User: The surface in question is a shallow patch on the flavin reductase RutF, an NADH-FMN oxidoreductase from bacteria. It combines the edge of a strand and its turn, the start of a helix, and a long loop, with small nonpolar spots lying among exposed backbone and a few acidic side chains. The binder is a 66-residue minibinder.
Target sequence: MSGPGHTAIEASSLDANAAYRLLTGVIVPRPVAWITSMDADGALNLAPFSAFTMVSNDPPMIGVNIGRRAGRRKDTAHNIACTGEYVVNIPSWRSRNAVHESGRALEADVDEIALLGLETTASDKVAPPRLSDVPVSMECRLAKVVSFGRAGSEFTVGEVLTFHVRTDLLSDGKIDTAELDPAARLAGPTYGRLGEVDTLAPLAMVVSSRADREAGTPQA
Starting binder: MRPRYSDKFYRRFARRKLKSDGLLEGLEAIVDEFVAARRKAREKGDDENYTPVDFYKRFIKEYRSR

Co-folded model of the target and the binder:
């Protein structure tokens, strides 16, 4: 018996829903990109996305995978494609209910930001506003969209033009993760909060001493 | 490069930016002036590739210089 405690699941045996459940169940905790965007008439949209990661440090770039829901195009993807501008707001734990509710399929002329009791502040470089009471906002300009899979999900990459950081989070250019207190998305409609956090010793450069310790040519 | 934004967009956008910049007195008149300036620039083919924020900054600099 070569691995008691593991089940092998062939990806080819999964339908899209089963694959989605496995992907979103194992890729956890996920940061939330809480995106404000505008259509061509200036109507505001707010929606949460948890397939979200950094892409580049120079220039700073972030990526958000925006899928289709039951074949429906998401308004956020449309607005970004049309305008090239958006704001990624980072929600704290206390915002988890508003984050969840903003994922409902409300749009048209519904002012969901006001319905959720949220305030906005004008952005510095992009037309969509940021949420006033989130710990961090990133003003983004669309850089690239890459489509994946049969459903045509879109990995949307934007350059960050401005970071807005609540002052108490920032010390010597570093973010205090505990004070950020981010809401993380888990499997299904489940959100997680940071539990125990352990700060380990920085990795020092000791590799040069490895070369000094060995008499011959090294390694592979 | 083609304009993707309606006059309605620029009206909503300007109102938000002007409030943020503290230009509250006569707000709607300033919004009207901004939208008219954007329409004029578009008609002349001037700065059609500017982002809304870039155009706003040019407008507000001129407005404050009066």
């Amino acid at each position: 018996m070569s691995g008691p405690g593991h089940t092998a699941i062939e990806a080819s045996s999964l339908d899209a829903n089963a694959a989605y459940r496995l992907l979103t169940g194992v890729i956890v905790p996920r940061p939330v990109a809480w995106i404000t965007s505008m259509d061509a008439d200036g109507a505001l949209n707010l929606a949460p996305f948890s397939a979200f990661t950094m892409v580049s440090n120079d220039p700073p770039m972030i990526g958000v995978n925006i899928g289709r829901r039951a074949g429906r195009r998401k308004d956020t993807a449309h607005n970004i494609a049309c305008t090239g501008e958006y704001v990624v707001n980072i929600p704290s734990w206390r915002s988890r209910n508003a984050v969840h509710e903003s994922g409902r399929a409300l749009e048209a002329d519904v002012d969901e930001i006001a319905l959720l009791g949220l305030e906005t502040t004008a952005s510095d470089k992009v037309a969509p506003p940021r949420l006033s009471d989130v710990p961090v906002s990133m003003e983004c300009r669309l850089a690239k969209v890459v489509s994946f899979g049969r459903a045509g999900s879109e990995f949307t990459v934007g350059e960050v033009l401005t970071f807005h950081v609540r002052t108490d989070l920032l010390s010597d250019g570093k973010i205090d993760t505990a004070e950020l207190d981010p809401a993380a998305r888990l499997a299904g409609p489940t959100y997680g909060r940071l539990g125990e956090v352990d700060t380990l010793a920085p990795l020092a450069m000791v590799v040069s001493s490895r070369a000094d310790r060995e008499a011959g040519t090294p390694q592979a | 490069m083609r304009p993707r934004y309606s006059d309605k967009f620029y009206r909503r956008f300007a109102r938000r930016k002007l409030k943020s910049d503290g230009l509250l007195e006569g707000l709607e008149a300033i919004v009207d002036e901004f939208v008219a300036a954007r329409r004029k620039a578009r008609e002349k083919g001037d700065d059609e590739n500017y982002t809304p924020v870039d155009f706003y900054k040019r407008f507000i600099k001129e407005y404050r210089s009066r």
How does the starting design sit there?

Reply: Everything here, poses and outcomes alike, comes from a structure prediction model; no assay has measured any of it, so real binding is unknown. In the model, the binder uses its N-terminal loop, helix 1 and helix 3. In the loop, Tyr5 lies on the target's Thr83 and Ser6 hydrogen-bonds with Ala40 and Asp41. On helix 1, Phe9 covers Met38 to Gly42 and reaches Ala127, Arg12 bonds to the backbone of Asp41, Phe13 rests on Ala127, Arg16 on Pro129, and Lys17 bonds to the backbone of Ser123. On helix 3, Pro52 meets Ala127 and Val53 meets Lys125 and Val126. This design is the first incumbent.

User: The first step is F13R/K17R, both on helix 1. True or false: the variant would outperform the incumbent in binding the target?

Reply: Phe13 sits against the target's Ala127, and Lys17 holds the backbone of Ser123. False: it is predicted to underperform by a large margin, and the incumbent stays. The model finds no reliable placement for the variant, so there are no new contacts to read. A charged arginine is probably a poor replacement for an aromatic ring on nonpolar Ala127, but the two mutations aren't separated.

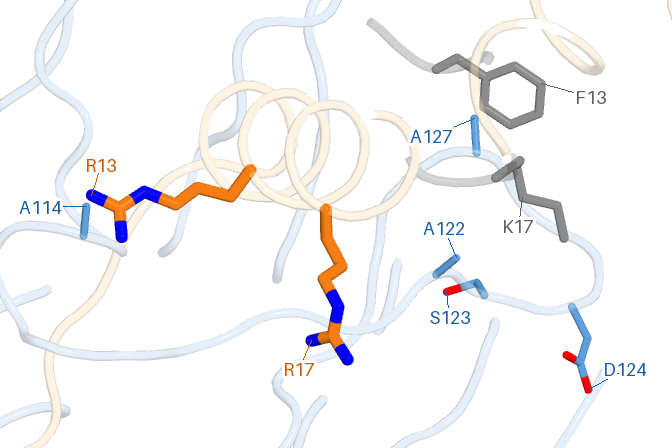
F13R/K17R laid onto the earlier pose near target residues Ser123, Asp124 and Ala127, with old side chains gray, new ones orange and the target's blue. Each close-up shows one of several predicted models, with close polar atoms joined by dashes; the text counts only contacts that most of the models share.

User: Next is S20Q, further along helix 1. Does it make the association less stable?

Reply: Ser20 only grazes the target's Ala122, so little contact is at stake. Yes, the association is predicted to become much less stable, and the incumbent stays. The model loses its confidence in the pose, and the old contacts don't explain so large a drop.

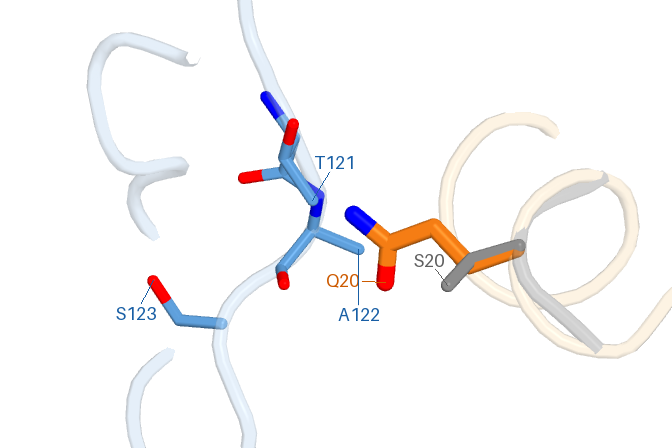
S20Q laid onto the earlier pose beside target residues Thr121, Ala122 and Ser123.

User: Now R16F, one helical turn before position 20. Is this variant a stronger binder?

Reply: Arg16 lies along the target's Pro129. No, it is predicted to bind about as well, so the incumbent is kept. Phe16 still covers Pro129 and adds Thr121 and Ala122. The wider nonpolar contact may be offset by the loss of arginine's charge, though the contacts alone can't settle that.

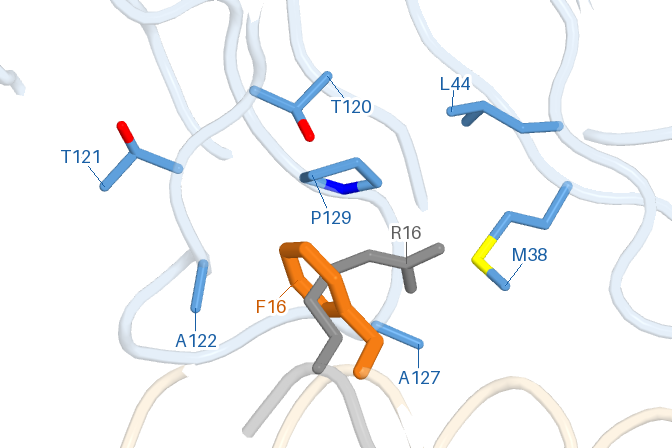
R16F, with the new ring near target residues Thr121, Ala122 and Pro129.

User: Then P52R, at the start of the helix 3 contact. Classify its effect on interface affinity: enhancing, neutral or detrimental?

Reply: Pro52 is a compact nonpolar residue set against the target's Ala127. The prediction is detrimental, and strongly so; the incumbent stays. No trustworthy pose remains. Since this is a single mutation, the loss belongs to position 52, and a long charged side chain is likely a bad match for a small nonpolar spot.

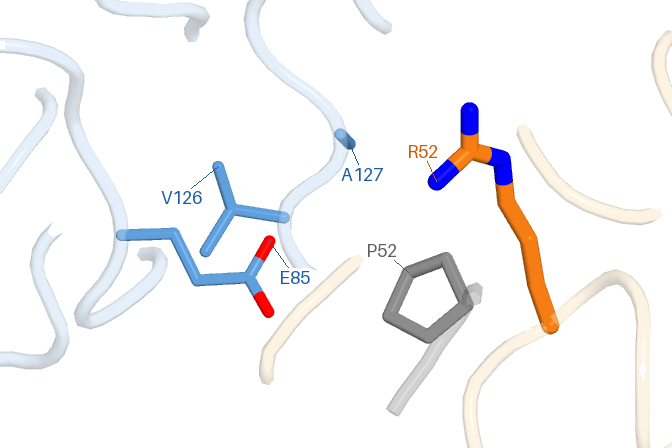
P52R laid onto the earlier pose near target residues Glu85, Val126 and Ala127.

User: P3Y is in the N-terminal loop. If it were the only difference from the incumbent, would binding remain the same?

Reply: Pro3 has no lasting contact with the target. Yes, binding is predicted to remain about the same, and the incumbent is kept. Tyr3 does find new neighbors, lying over the target's Cys82, Thr83 and Gly84. Extra aromatic contact at this edge seems to add little to the predicted strength.

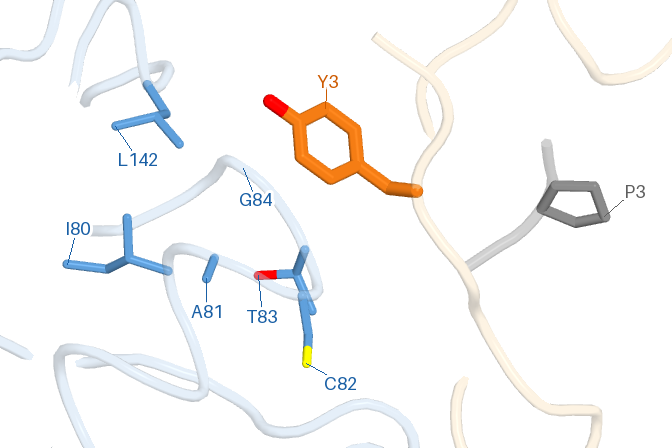
P3Y, with the new tyrosine over target residues Cys82, Thr83 and Gly84.

User: The next step pairs F9W with F13Y, aromatic for aromatic on helix 1. True or false: the pair would outperform the incumbent?

Reply: Phe9 has the broadest contact of all, across the target's Met38, Ala40, Asp41, Gly42 and Ala127, while Phe13 touches Ala127. False, the pair is predicted to fall far short, and the incumbent stays. The pose is no longer dependable. Tryptophan is bulkier and tyrosine adds a polar hydroxyl, so either could disturb a close nonpolar fit; the step can't say which does.

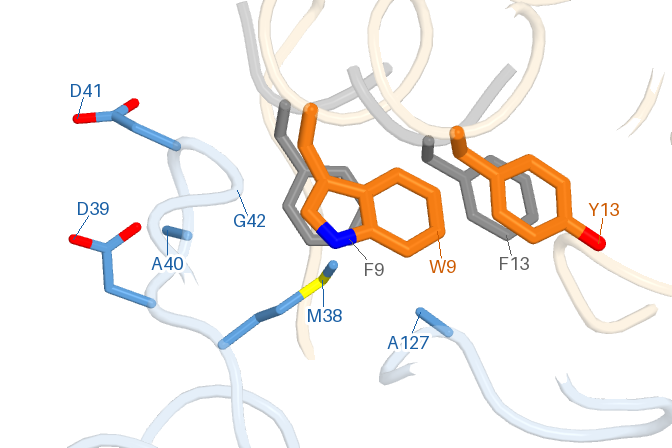
F9W/F13Y near target residues Met38, Ala40, Asp41, Gly42 and Ala127.

User: Now three together: K8R on helix 1, with V53N and K57E on helix 3. Do they make the association less stable?

Reply: Lys8 brushes the target's Asp41, Val53 covers Lys125 and Val126, and Lys57 comes near Asp124. Yes, much less stable by prediction, so the incumbent stays. The model can't place the variant with confidence. A plausible cause is that asparagine gives up valine's nonpolar contact and Glu57 sets a negative charge near acidic Asp124, but the blame can't be divided.

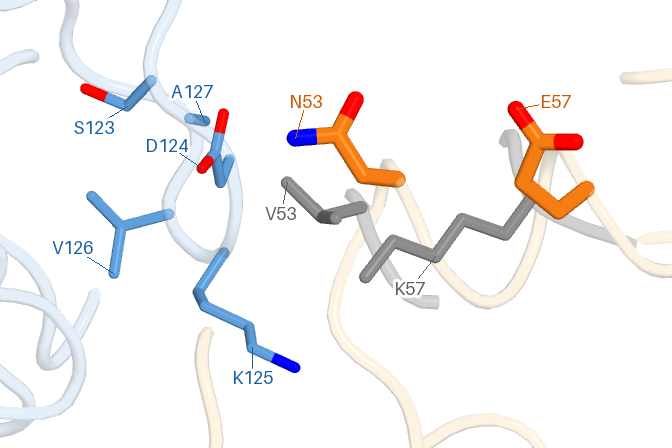
V53N/K57E near target residues Asp124, Lys125 and Val126.

User: R4D reverses a charge in the N-terminal loop. Is the variant a stronger binder?

Reply: Arg4 makes only slight contact with the target's Ala40. Yes, it is predicted to be stronger, and it becomes the incumbent, so Asp4 is carried forward. Asp4 touches Ala40 just as lightly as arginine did. The contacts therefore don't explain the gain; the change of charge is the obvious difference, but how it helps isn't visible.

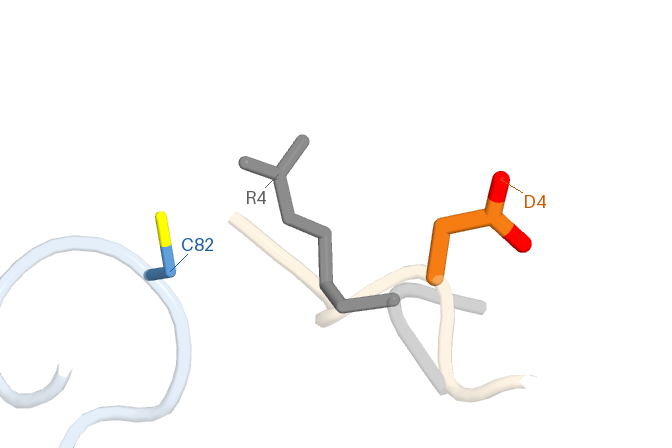
R4D in the N-terminal loop, with target residue Cys82 drawn.

User: On that new incumbent comes K8E/S20Q/D21A, all on helix 1. Enhancing, neutral or detrimental?

Reply: Lys8 skims the target's Asp41, Ser20 skims Ala122, and Asp21 has no steady contact. The predicted effect is strongly detrimental, and the R4D design remains the incumbent. No pose can be relied on. Glu8 would bring a negative charge toward Asp41, which may hurt, but three changes at once leave the cause open.

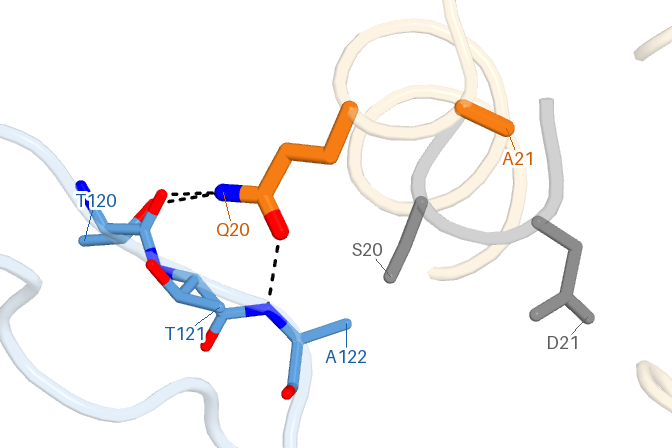
S20Q/D21A near target residues Thr120, Thr121 and Ala122.

User: Next, Y5K/R12Q/P52K, spread over the loop and both contacting helices. If these were the only differences, would binding remain the same?

Reply: Tyr5 lies on the target's Thr83, Arg12 bonds to the backbone of Asp41 and covers Gly42, and Pro52 sits on Ala127. No, it is predicted to decrease sharply, and the incumbent stays. The variant has no settled pose. Lysine at 52 raises the same concern as arginine did there, a charge against nonpolar Ala127; the shares of Y5K and R12Q are unknown.

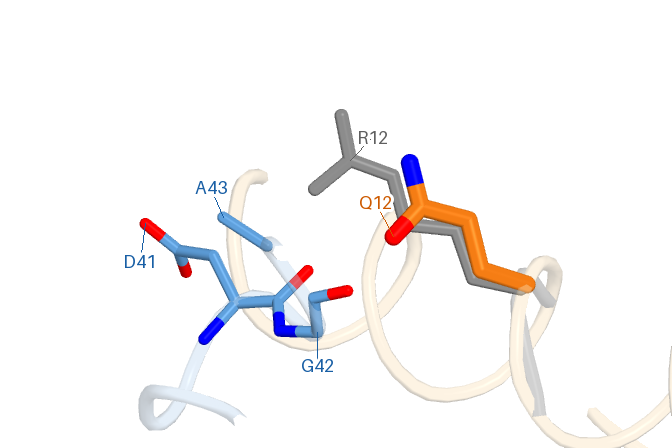
R12Q laid onto the earlier pose near target residues Asp41, Gly42 and Ala43.

User: Now R16F and S20Q together, on neighboring turns of helix 1. True or false: the pair outperforms the incumbent?

Reply: Arg16 covers the target's Pro129, and Ser20 barely meets Ala122. False, it is predicted to do far worse, so the incumbent stays. This time the new contacts can be seen, and they look richer: Phe16 spans Thr120, Thr121, Ala122 and Pro129, while Gln20 lies on Thr121 and Ala122 and hydrogen-bonds to the backbone of Ala122. The contacts don't account for the loss, a reminder that more contact isn't always better.

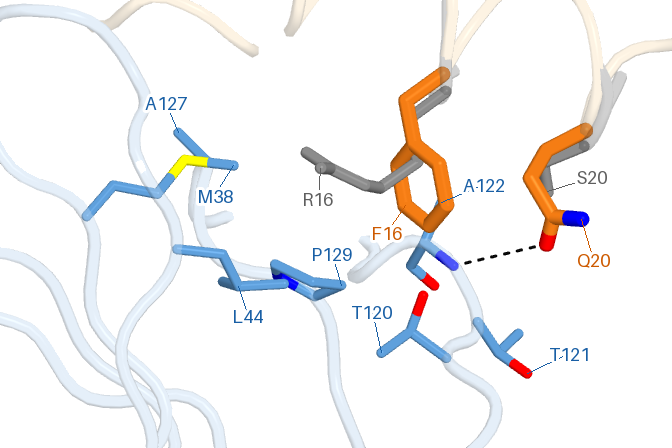
R16F/S20Q beside target residues Thr120, Thr121, Ala122 and Pro129.

User: K8Q/F13E/K57F is the next step. Does it make the association less stable?

Reply: Lys8 grazes the target's Asp41, Phe13 rests on Ala127, and Lys57 lies close to Asp124. Yes, the association is predicted to be far less stable, and the incumbent stays. The model gives no firm placement. Glu13 puts a charge where a nonpolar ring met Ala127, and Phe57 removes a positive charge near Asp124; both are likely handicaps, though neither is tested alone.

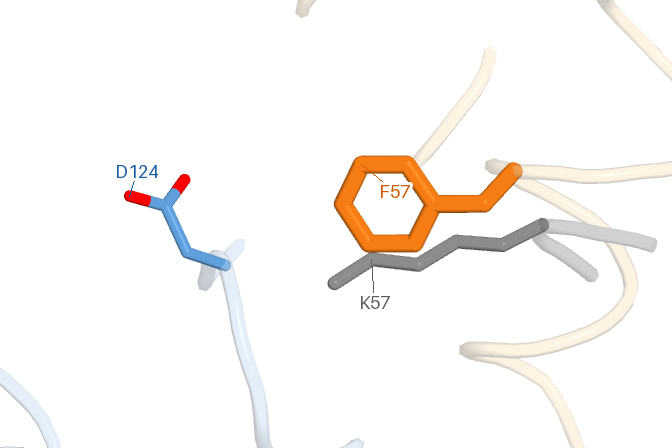
K57F laid onto the earlier pose beside target residue Asp124.

User: S20Q now stands alone on the R4D incumbent. Is it a stronger binder?

Reply: Ser20 just reaches the target's Ala122. No, it is predicted to be weaker, and the incumbent stays. Gln20 covers Thr121 and Ala122 and bonds to the backbone of Ala122, as it does beside Phe16. Those gains are evidently not enough here, and the contacts don't show what offsets them.

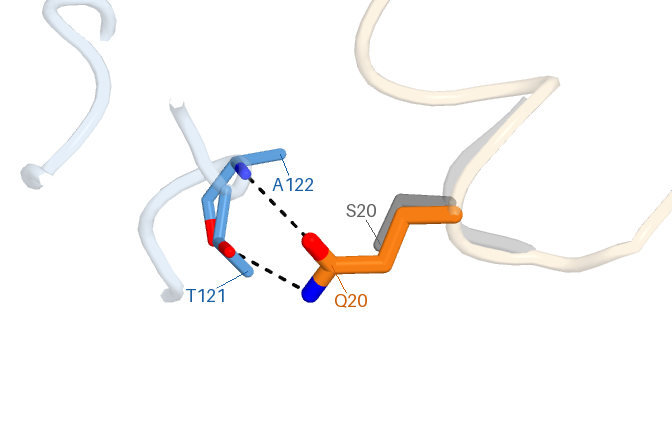
S20Q near target residues Thr121 and Ala122.

User: Then a triple on helix 1, R16F/K17Q/S20Q. Classify its effect: enhancing, neutral or detrimental?

Reply: Arg16 covers the target's Pro129, Lys17 bonds to the backbone of Ser123, and Ser20 has only slight contact with Ala122. Enhancing, by prediction: this becomes the incumbent, and all three mutations are carried forward. Phe16 and Gln20 make the contacts seen when they were paired. Gln17 gives up the Ser123 bond and just touches Ala122, while the binder's Lys57 gains a salt bridge with Asp124. Only K17Q separates this variant from the failed pair, so it makes the difference in this setting. Perhaps losing a positive charge at 17 helps, but the contacts don't prove it.

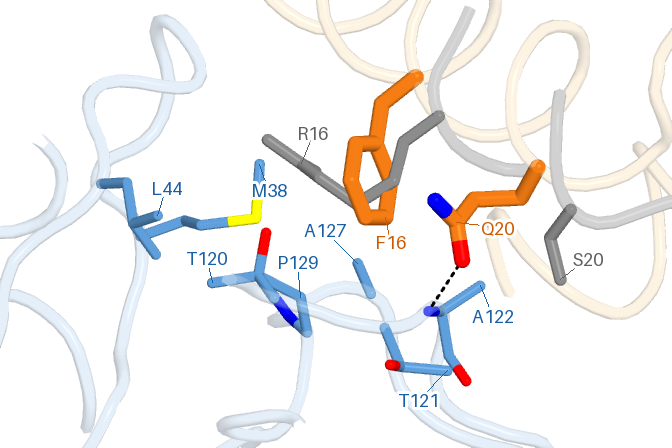
R16F/S20Q from the triple, near target residues Thr120, Thr121, Ala122 and Pro129.

User: K8E comes alone on the new incumbent. Would binding remain the same?

Reply: Lys8 lies at the fringe of the target's Asp41. No, it is predicted to decrease, so Lys8 is kept. Glu8 touches Asp41 just as lightly. Two negative charges near each other probably repel, where lysine offered an opposite charge.

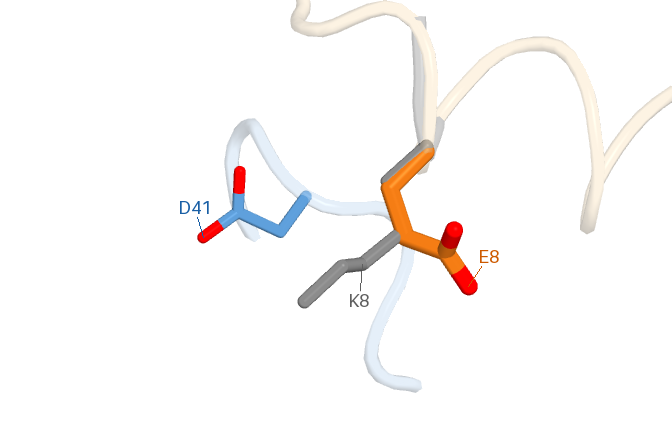
K8E beside target residue Asp41.

User: The next step pairs K8E with A14G, in the middle of helix 1. True or false: it would outperform the incumbent?

Reply: Lys8 lightly touches the target's Asp41, and Ala14 has no steady contact. True, it is predicted to outperform it, and both mutations are carried forward in a new incumbent. Glu8 stays at the edge of Asp41, and Gly14 touches nothing on the target. Because K8E alone is predicted to lose, adding A14G turns the result around. Glycine is smaller and more flexible than alanine, which may let the helix adjust, but the contacts don't show this.

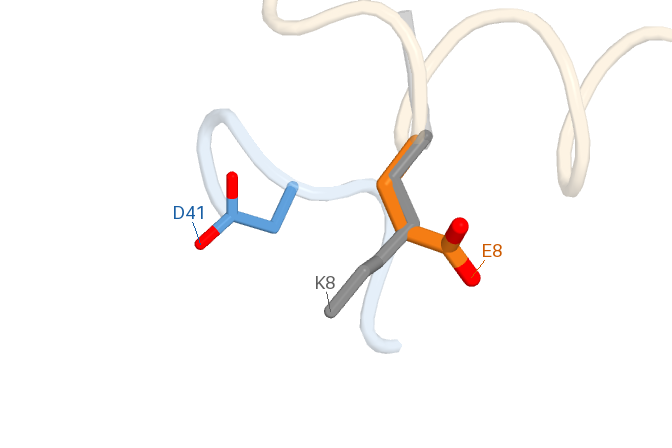
K8E, from the pair with A14G, beside target residue Asp41.

User: Now D4L/F16D, one change in the loop and one on helix 1. Does it make the association less stable?

Reply: Asp4 makes marginal contact with the target's Ala40, while Phe16 spreads over Thr120, Thr121, Ala122 and Pro129. Yes, it is predicted to be much less stable, and the incumbent stays. The pose can't be trusted. Replacing a broad aromatic contact with a small charged side chain is a likely part of the loss, though D4L came with it.

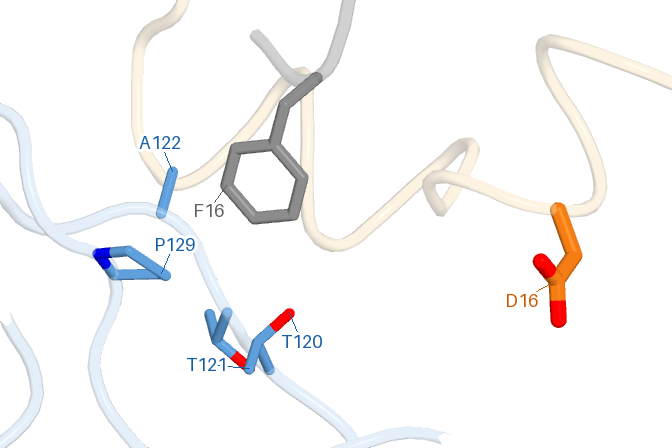
F16D laid onto the earlier pose near target residues Thr120, Thr121, Ala122 and Pro129.

User: So which design stands as the overall best?

Reply: The one carrying R4D, K8E, A14G, R16F, K17Q and S20Q. It is predicted to bind far more strongly than the start, with a confident modelled interface.
Final binder: MRPDYSDEFYRRFGRFQLKQDGLLEGLEAIVDEFVAARRKAREKGDDENYTPVDFYKRFIKEYRSR

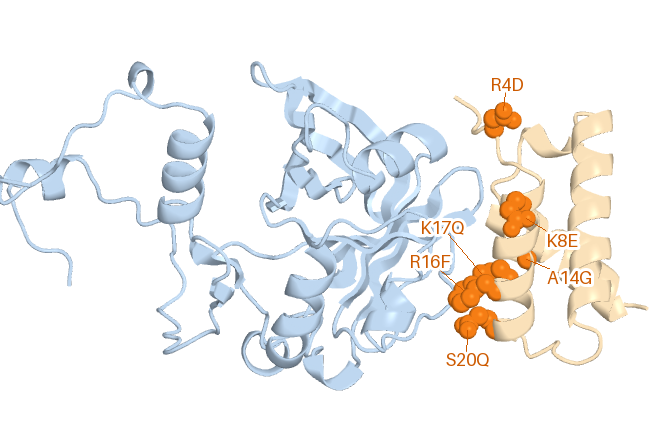
The whole final complex, with the target pale blue, the binder pale orange and the changed side chains as orange spheres.

User: What does this target want from a binder?

Reply: The predictions favor nonpolar side chains over its small nonpolar spots. Pro52 on Ala127 is the clearest case, since arginine alone there is strongly unfavorable. Phe9 across Met38 to Gly42, Phe13 on Ala127 and Val53 on Lys125 and Val126 also look worth keeping, although their replacements were only tried in company. Charge at 13 or 52 is best avoided.

Around these, polar side chains suit the exposed backbone. Ser6 meets Ala40 and Asp41, and Arg12 holds the backbone of Asp41. A positive charge at 57 suits Asp124, where the final design has a salt bridge; glutamate and phenylalanine there appear only in losing combinations.

Other positions depend on their partners. Phe16 is neutral alone, and Gln20 is unfavorable alone, yet both belong to a winning set with Gln17. Glu8 is favored only alongside Gly14. Asp4 helps by itself, for reasons the contacts don't reveal. The predictions therefore favor protecting the nonpolar core, matching charge near the acidic residues, and testing helix 1 mutations in combination instead of judging them by contacts alone.